# Reshaping a minibinder against a bacterial chemotaxis protein

The starting design is a 76-residue minibinder that rests its second and third helices against the helices of a bacterial chemotaxis protein.

Target: MTTLRSSISDTVNDINKLLIRTRDPEHEKRLRRLRRIYFALWEEVIRQEIASNTHEFKEAIEALEEADAAVEAAKQDMENIVKAINKSVSAAKAVDKVVKLGIDLIA

Starting binder: SEDDLSDEELREIAQEVSRIAEEVLRETLAEEPGEAGFAEAFRILRERAADLLERGPDVAHMAMFSVFQRVMKRED

Backbone model:
Amino acid sequence: MTTLRSSISDTVNDINKLLIRTRDPEHEKRLRRLRRIYFALWEEVIRQEIASNTHEFKEAIEALEEADAAVEAAKQDMENIVKAINKSVSAAKAVDKVVKLGIDLIA
Amino acid sequence: SEDDLSDEELREIAQEVSRIAEEVLRETLAEEPGEAGFAEAFRILRERAADLLERGPDVAHMAMFSVFQRVMKRED
């Protein structure tokens, strides 16, 4: 079963895989900042013991899955790295609607 | 700042955060399995590793994440 906690973990692992491969310092900077945002979201999901299956929960799961798919495409062809970053930002926003930290996601 | 730390200093922070995280998780999950135990482990870890988290926040969070994720998979 897919949980919000496990979906966030998958996206963090995907970001780490892109960090290994990217050679662009600006993409590296964006990915490191995004990873820090995901650490905060992940911890808050755990702290709140989020287990409900609300509309916002389902949207966050779907957005994380889309981000992971975009990361997979970027692993195949790094020309897709900007799309993967943008999808990961969108997924972080969707998770924040669930945990309500109010994270500044200007990227 | 973390950017001023050597690779060896970063490794030492990661190793010590990992050691503390494993110890704290063992303690809290023995008392309360599941999400509540992980949540309590975060609270205690931030207290015990406060200096490490301040000195190397990126490497400390990465180490914490790695240990928690491994333990969570084992509990599943």

In the middle of the interface, the binder's Phe42, His61, Met62, Phe65, Phe68 and Met72 cover a patch that includes the target's Phe39, Trp42 and Ile46. Around it, the binder's Glu35, Arg46 and Asp58 form salt bridges with the target's Arg5, Glu43 and Arg36, respectively.

All structures and outcomes here are computed, not measured. Each variant is compared with the baseline, the best design up to that point, and substitutions always refer to the binder.

## I20E + F42L

The I20E + F42L form is predicted to grip the target more tightly. The binder's Phe42 lies against the target's Trp42, Glu43 and Ile46; the smaller leucine keeps only Glu43 and Ile46. The binder's Gln69 also settles against the target's Ser9.

Position 20, in helix 1, makes no lasting target contact before or after. Leucine may fit more comfortably than a ring, but either substitution could be responsible. Both enter the baseline.

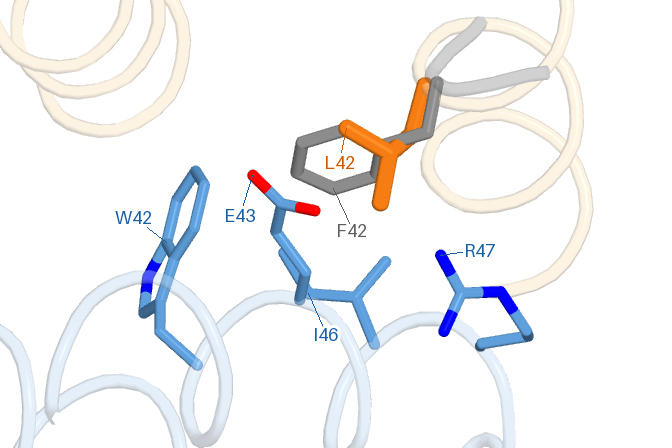
F42L beside the target's Trp42, Glu43, Ile46 and Arg47, with the old side chain in gray, the new one in orange and target residues in blue. Only one of the repeated predictions is pictured each time, with dashes for its possible hydrogen bonds; only those that persist from model to model count as bonds in the text.

## M62E + M72L

The M62E + M72L variant shows poorer predicted binding. In helix 3, glutamate at 62 hydrogen-bonds to the target's Asn16 and still touches Phe39, but loses methionine's packing on Arg35. Leucine at 72 keeps the target's Arg5 while giving up Trp42 and Ile46.

The hydrogen bond apparently does not repay the lost packing, and both methionines stay.

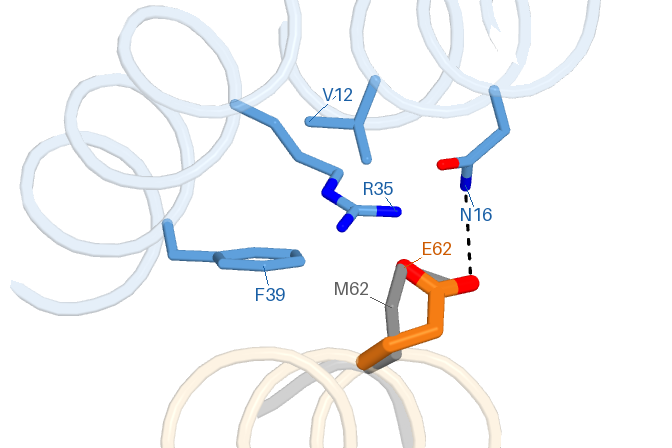
M62E with the target's Val12, Asn16, Arg35 and Phe39.

## A36H + L42E + M72Q

With A36H + L42E + M72Q installed, the binder is predicted to be far inferior. It has no reliable placement, so its new contacts are unknown.

In the baseline, the binder's Ala36 grazes the target's Glu49, while Leu42 and Met72 both touch the target's Ile46. Polar replacements probably suit that hydrophobic spot badly, and glutamate at 42 could also repel the target's Glu43.

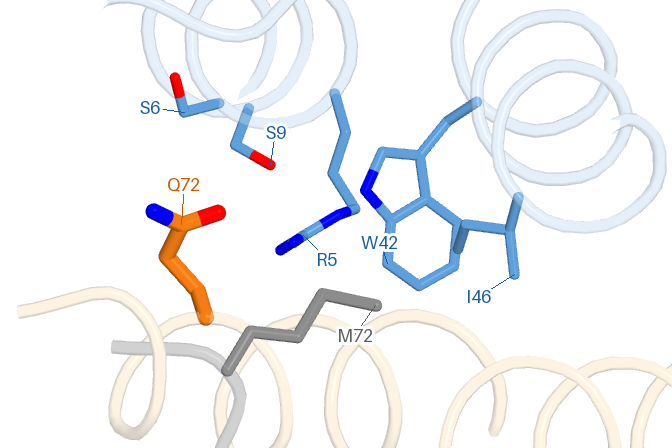
M72Q laid onto the baseline pose, near the target's Arg5, Ser6, Ser9, Trp42 and Ile46.

## F38K + A39F + R46A

Once F38K + A39F + R46A is made, the predicted interaction is severely undermined, and no dependable pose emerges.

All three sit in helix 2, where Phe38 brushes the target's Ile46, Ala39 nestles against it and Arg46 pairs with the target's Glu43. Alanine cannot make that salt bridge, and a ring at 39 may crowd the target.

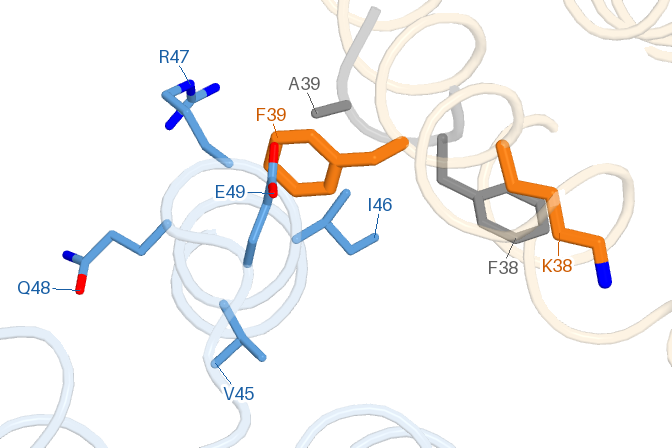
A39F and F38K overlaid on the baseline pose, beside the target's Val45, Ile46, Arg47, Gln48 and Glu49.

## L42F + R46K + M72F

The L42F + R46K + M72F binder is expected to bind much more weakly than the baseline. Lysine preserves the salt bridge to the target's Glu43, but the restored phenylalanine at 42 loses the target's Ile46, and the one at 72 loses its Trp42.

Bigger side chains thus reach less of the patch, perhaps because rigid rings adapt poorly here. Leu42, Arg46 and Met72 remain.

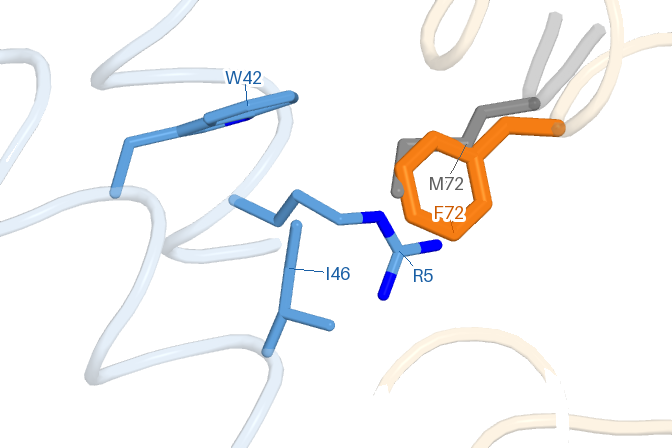
M72F with the target's Arg5, Trp42 and Ile46.

## A36L + D76F

The A36L + D76F form is modelled to hold the target far less tightly, with no trustworthy pose. The binder's Ala36 and terminal Asp76 only skim the target's Glu49 and Arg5, respectively.

Bulky hydrophobic groups may be unwelcome at this charged rim, although such light contacts hardly explain so large a drop.

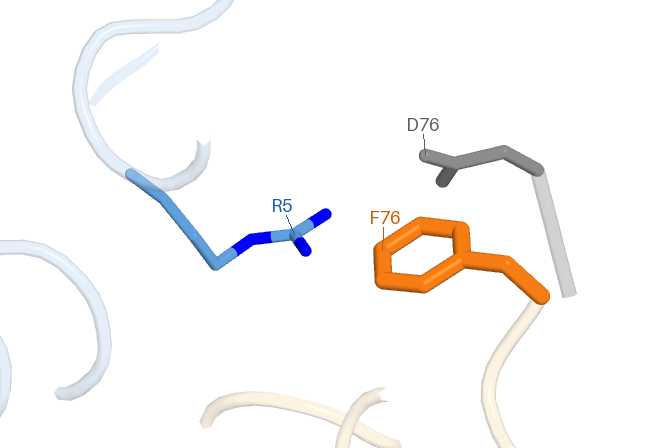
D76F superimposed on the baseline pose, near the target's Arg5.

## L10K + T28A + S66N

The L10K + T28A + S66N variant shows better predicted binding. Positions 10 and 28 lie in helix 1 and position 66 in helix 3, and none touches the target consistently, before or after.

Elsewhere, the binder's Phe38 comes to rest on the target's Arg5. A small adjustment of the fold is possible, but the contacts do not identify a cause. All three substitutions are carried forward.

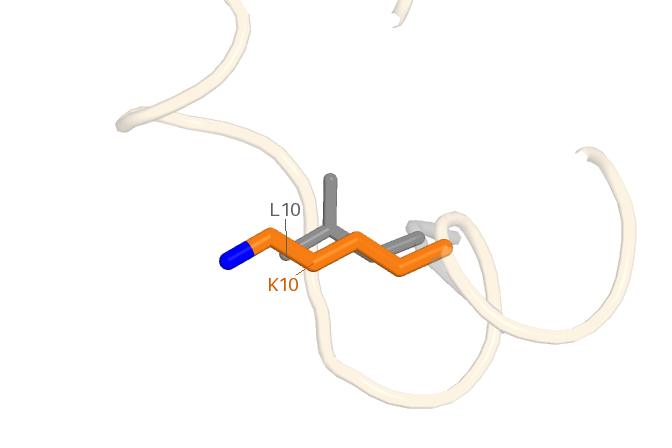
L10K, with no target residue close enough to draw.

## F65M

With F65M installed, the prediction is a far inferior binder that finds no convincing pose. The binder's Phe65 spans the target's Ser9, Val12, Phe39 and Trp42, at the heart of the interface.

This lone substitution ties the loss to position 65. Methionine is also hydrophobic, so the site probably needs the ring's broad, flat shape.

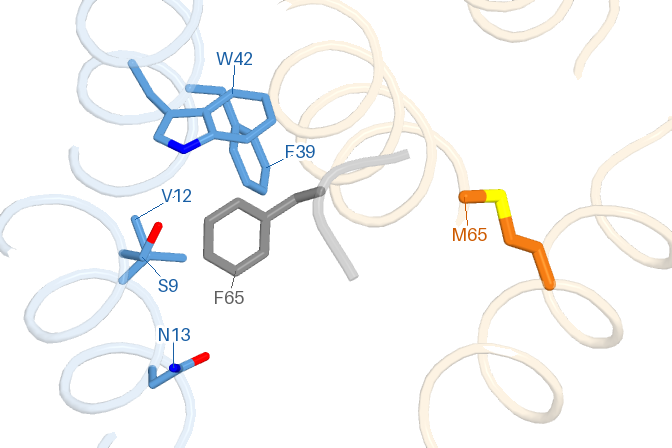
F65M laid onto the baseline pose, among the target's Ser9, Val12, Asn13, Phe39 and Trp42.

## E35Y + A36K + D58I

Once E35Y + A36K + D58I is made, the modelled interaction is greatly weakened. Tyrosine at 35 touches the target's Arg5 and Glu49 but forfeits the Arg5 salt bridge, and lysine at 36 finds no stable partner. Isoleucine at 58 trades salt bridges to the target's Arg32 and Arg36 for a faint touch on Arg35.

The pose shifts. The binder's Gln69 gains a hydrogen bond to the target's Ser9, but Met62, Met64 and Met72 come off the target's Arg35, Glu43 and Trp42, respectively. The two acids plausibly help hold the binder in register.

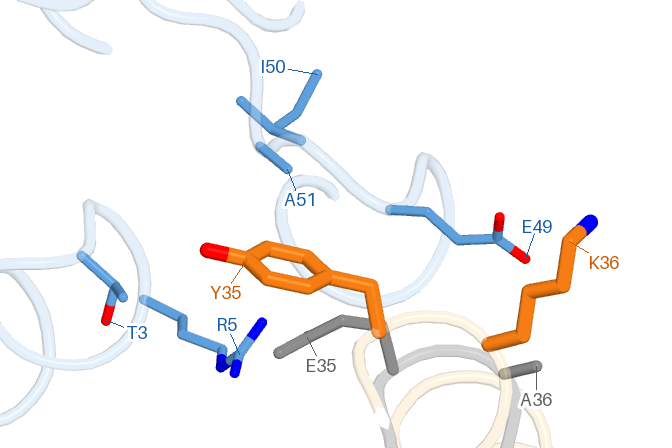
E35Y and A36K near the target's Thr3, Arg5, Glu49, Ile50 and Ala51.

## H61M + D76E

The H61M + D76E binder is computed to bind far more weakly, and its position is uncertain. In the current baseline, His61 leans on the target's Phe39 and Asp76 forms a salt bridge with the target's Arg5.

Methionine removes a ring, while glutamate keeps the charge but extends its reach. Either could upset the fit.

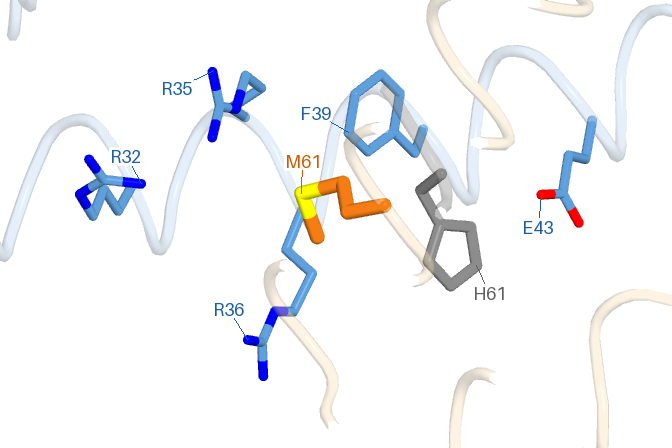
H61M overlaid on the baseline pose, with the target's Arg32, Arg35, Arg36, Phe39 and Glu43.

## D58E + F68L

The D58E + F68L form has a much looser predicted grip and no settled pose. The binder's Asp58 pairs with the target's Arg32 and Arg36, and Phe68 rests on the target's Trp42.

Both substitutions look conservative, yet a longer acid may misplace its charge, and leucine offers tryptophan no aromatic face.

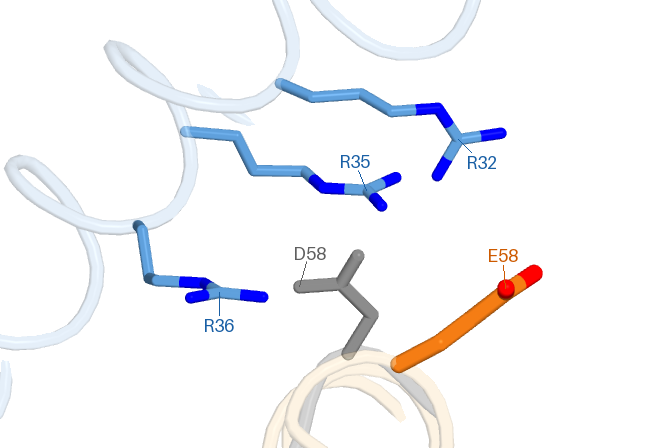
D58E superimposed on the baseline pose, beside the target's Arg32, Arg35 and Arg36.

## A36P + F65W + F68Q

The A36P + F65W + F68Q variant shows far poorer predicted binding and cannot be placed reliably.

Proline could distort helix 2 near the target's Glu49. The binder also loses both phenylalanines that meet the target's Trp42: tryptophan may be too large at 65, and glutamine too polar at 68.

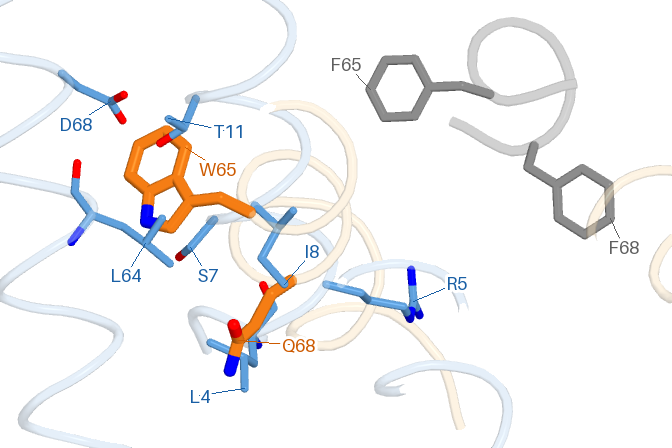
F65W and F68Q laid onto the baseline pose, with the target's Leu4, Arg5, Ser7, Ile8, Thr11, Leu64 and Asp68.

## E35V + F38M

With E35V + F38M installed, the binder is expected to be greatly inferior, and its pose is unresolved.

Both original residues engage the target's Arg5, Glu35 through a salt bridge and Phe38 through packing. Removing the charge and the ring together probably leaves that arginine poorly held.

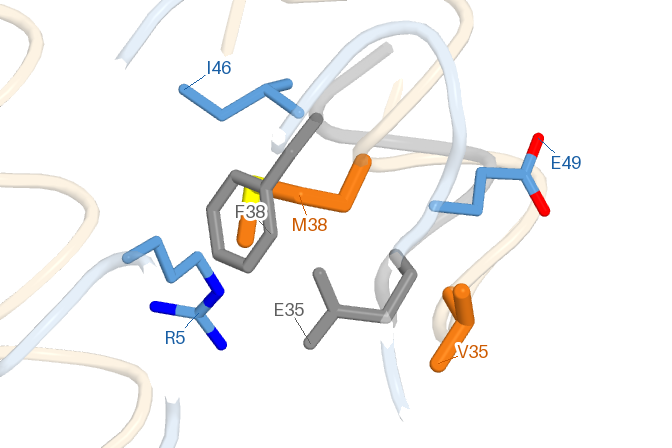
E35V and F38M overlaid on the baseline pose, near the target's Arg5, Ile46 and Glu49.

## A36E + L42I + M64I

Once A36E + L42I + M64I is made, the predicted interaction is badly undermined, leaving no credible pose.

The binder's Leu42 and Met64 both contact the target's Glu43, and isoleucine, which branches close to the backbone, may not reproduce their fit. Glutamate at 36 could also repel the target's Glu49.

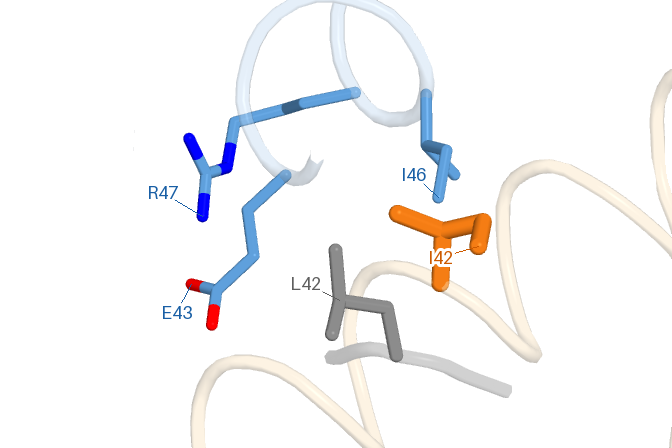
L42I superimposed on the baseline pose, beside the target's Glu43, Ile46 and Arg47.

## A36R + F65Y

The A36R + F65Y binder is predicted to bind much more weakly, without a well-defined pose.

Arginine might seem a natural partner for the target's Glu49, but it is far bulkier than alanine. Tyrosine keeps the ring at 65 while adding a hydroxyl that may lack room near the target's Val12 and Phe39. Their effects cannot be separated.

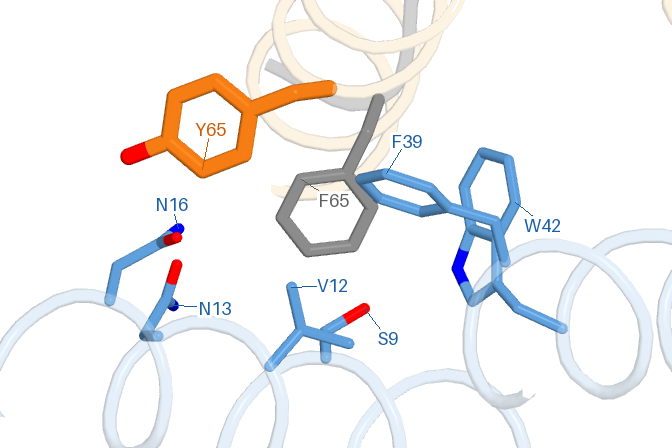
F65Y laid onto the baseline pose, among the target's Ser9, Val12, Asn13, Asn16, Phe39 and Trp42.

## G56A

The G56A form is predicted to grip the target more tightly. Position 56 sits in the loop before helix 3, and neither residue there keeps contact with the target.

Alanine restricts the backbone more than glycine does, which might steady the helix, though the contacts offer no explanation. The substitution is kept.

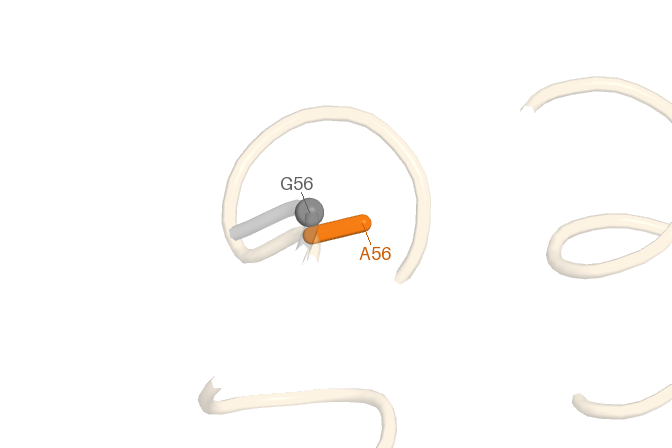
G56A, with no target residue near enough to be shown.

## The resulting design

The best design carries L10K + I20E + T28A + F42L + G56A + S66N. Its predicted binding is far better than the starting design's, and its interface is modelled with confidence. Of these substitutions, only F42L directly contacts the target.

Final binder: SEDDLSDEEKREIAQEVSREAEEVLREALAEEPGEAGFAEALRILRERAADLLERAPDVAHMAMFNVFQRVMKRED

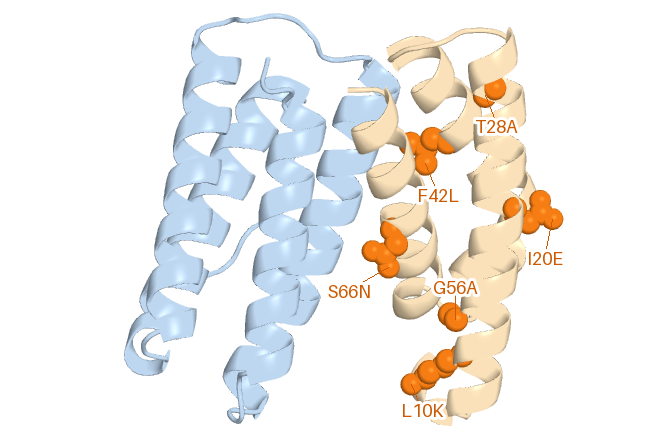
The final complex, with the target in pale blue, the binder in pale orange and side chains that differ from the start as orange spheres.

## What this target wants

The predictions favor an aromatic center on helix 3. The clearest case is the binder's Phe65, covering the target's Ser9, Val12, Phe39 and Trp42. It is flanked by His61 on the target's Phe39 and Phe68 on its Trp42. Flexible methionines at 62, 64 and 72 extend the packing, and the binder's Gln69 hydrogen-bonds to the target's Asn13. On helix 2, a small Ala39 and a medium-sized Leu42 suit the target's Ile46.

At the rim, the favored designs match charges. The binder's Glu35 and Asp76 pair with the target's Arg5, which the binder's Phe38 also touches. Asp58 pairs with the target's Arg36, and Arg46 with its Glu43.

The predictions argue against replacing the central rings, putting polar groups on the hydrophobic patch, removing the rim acids or replacing the binder's Ala36, although most of that evidence comes from combined substitutions. They favor preserving this contact face and exploring the positions that support it.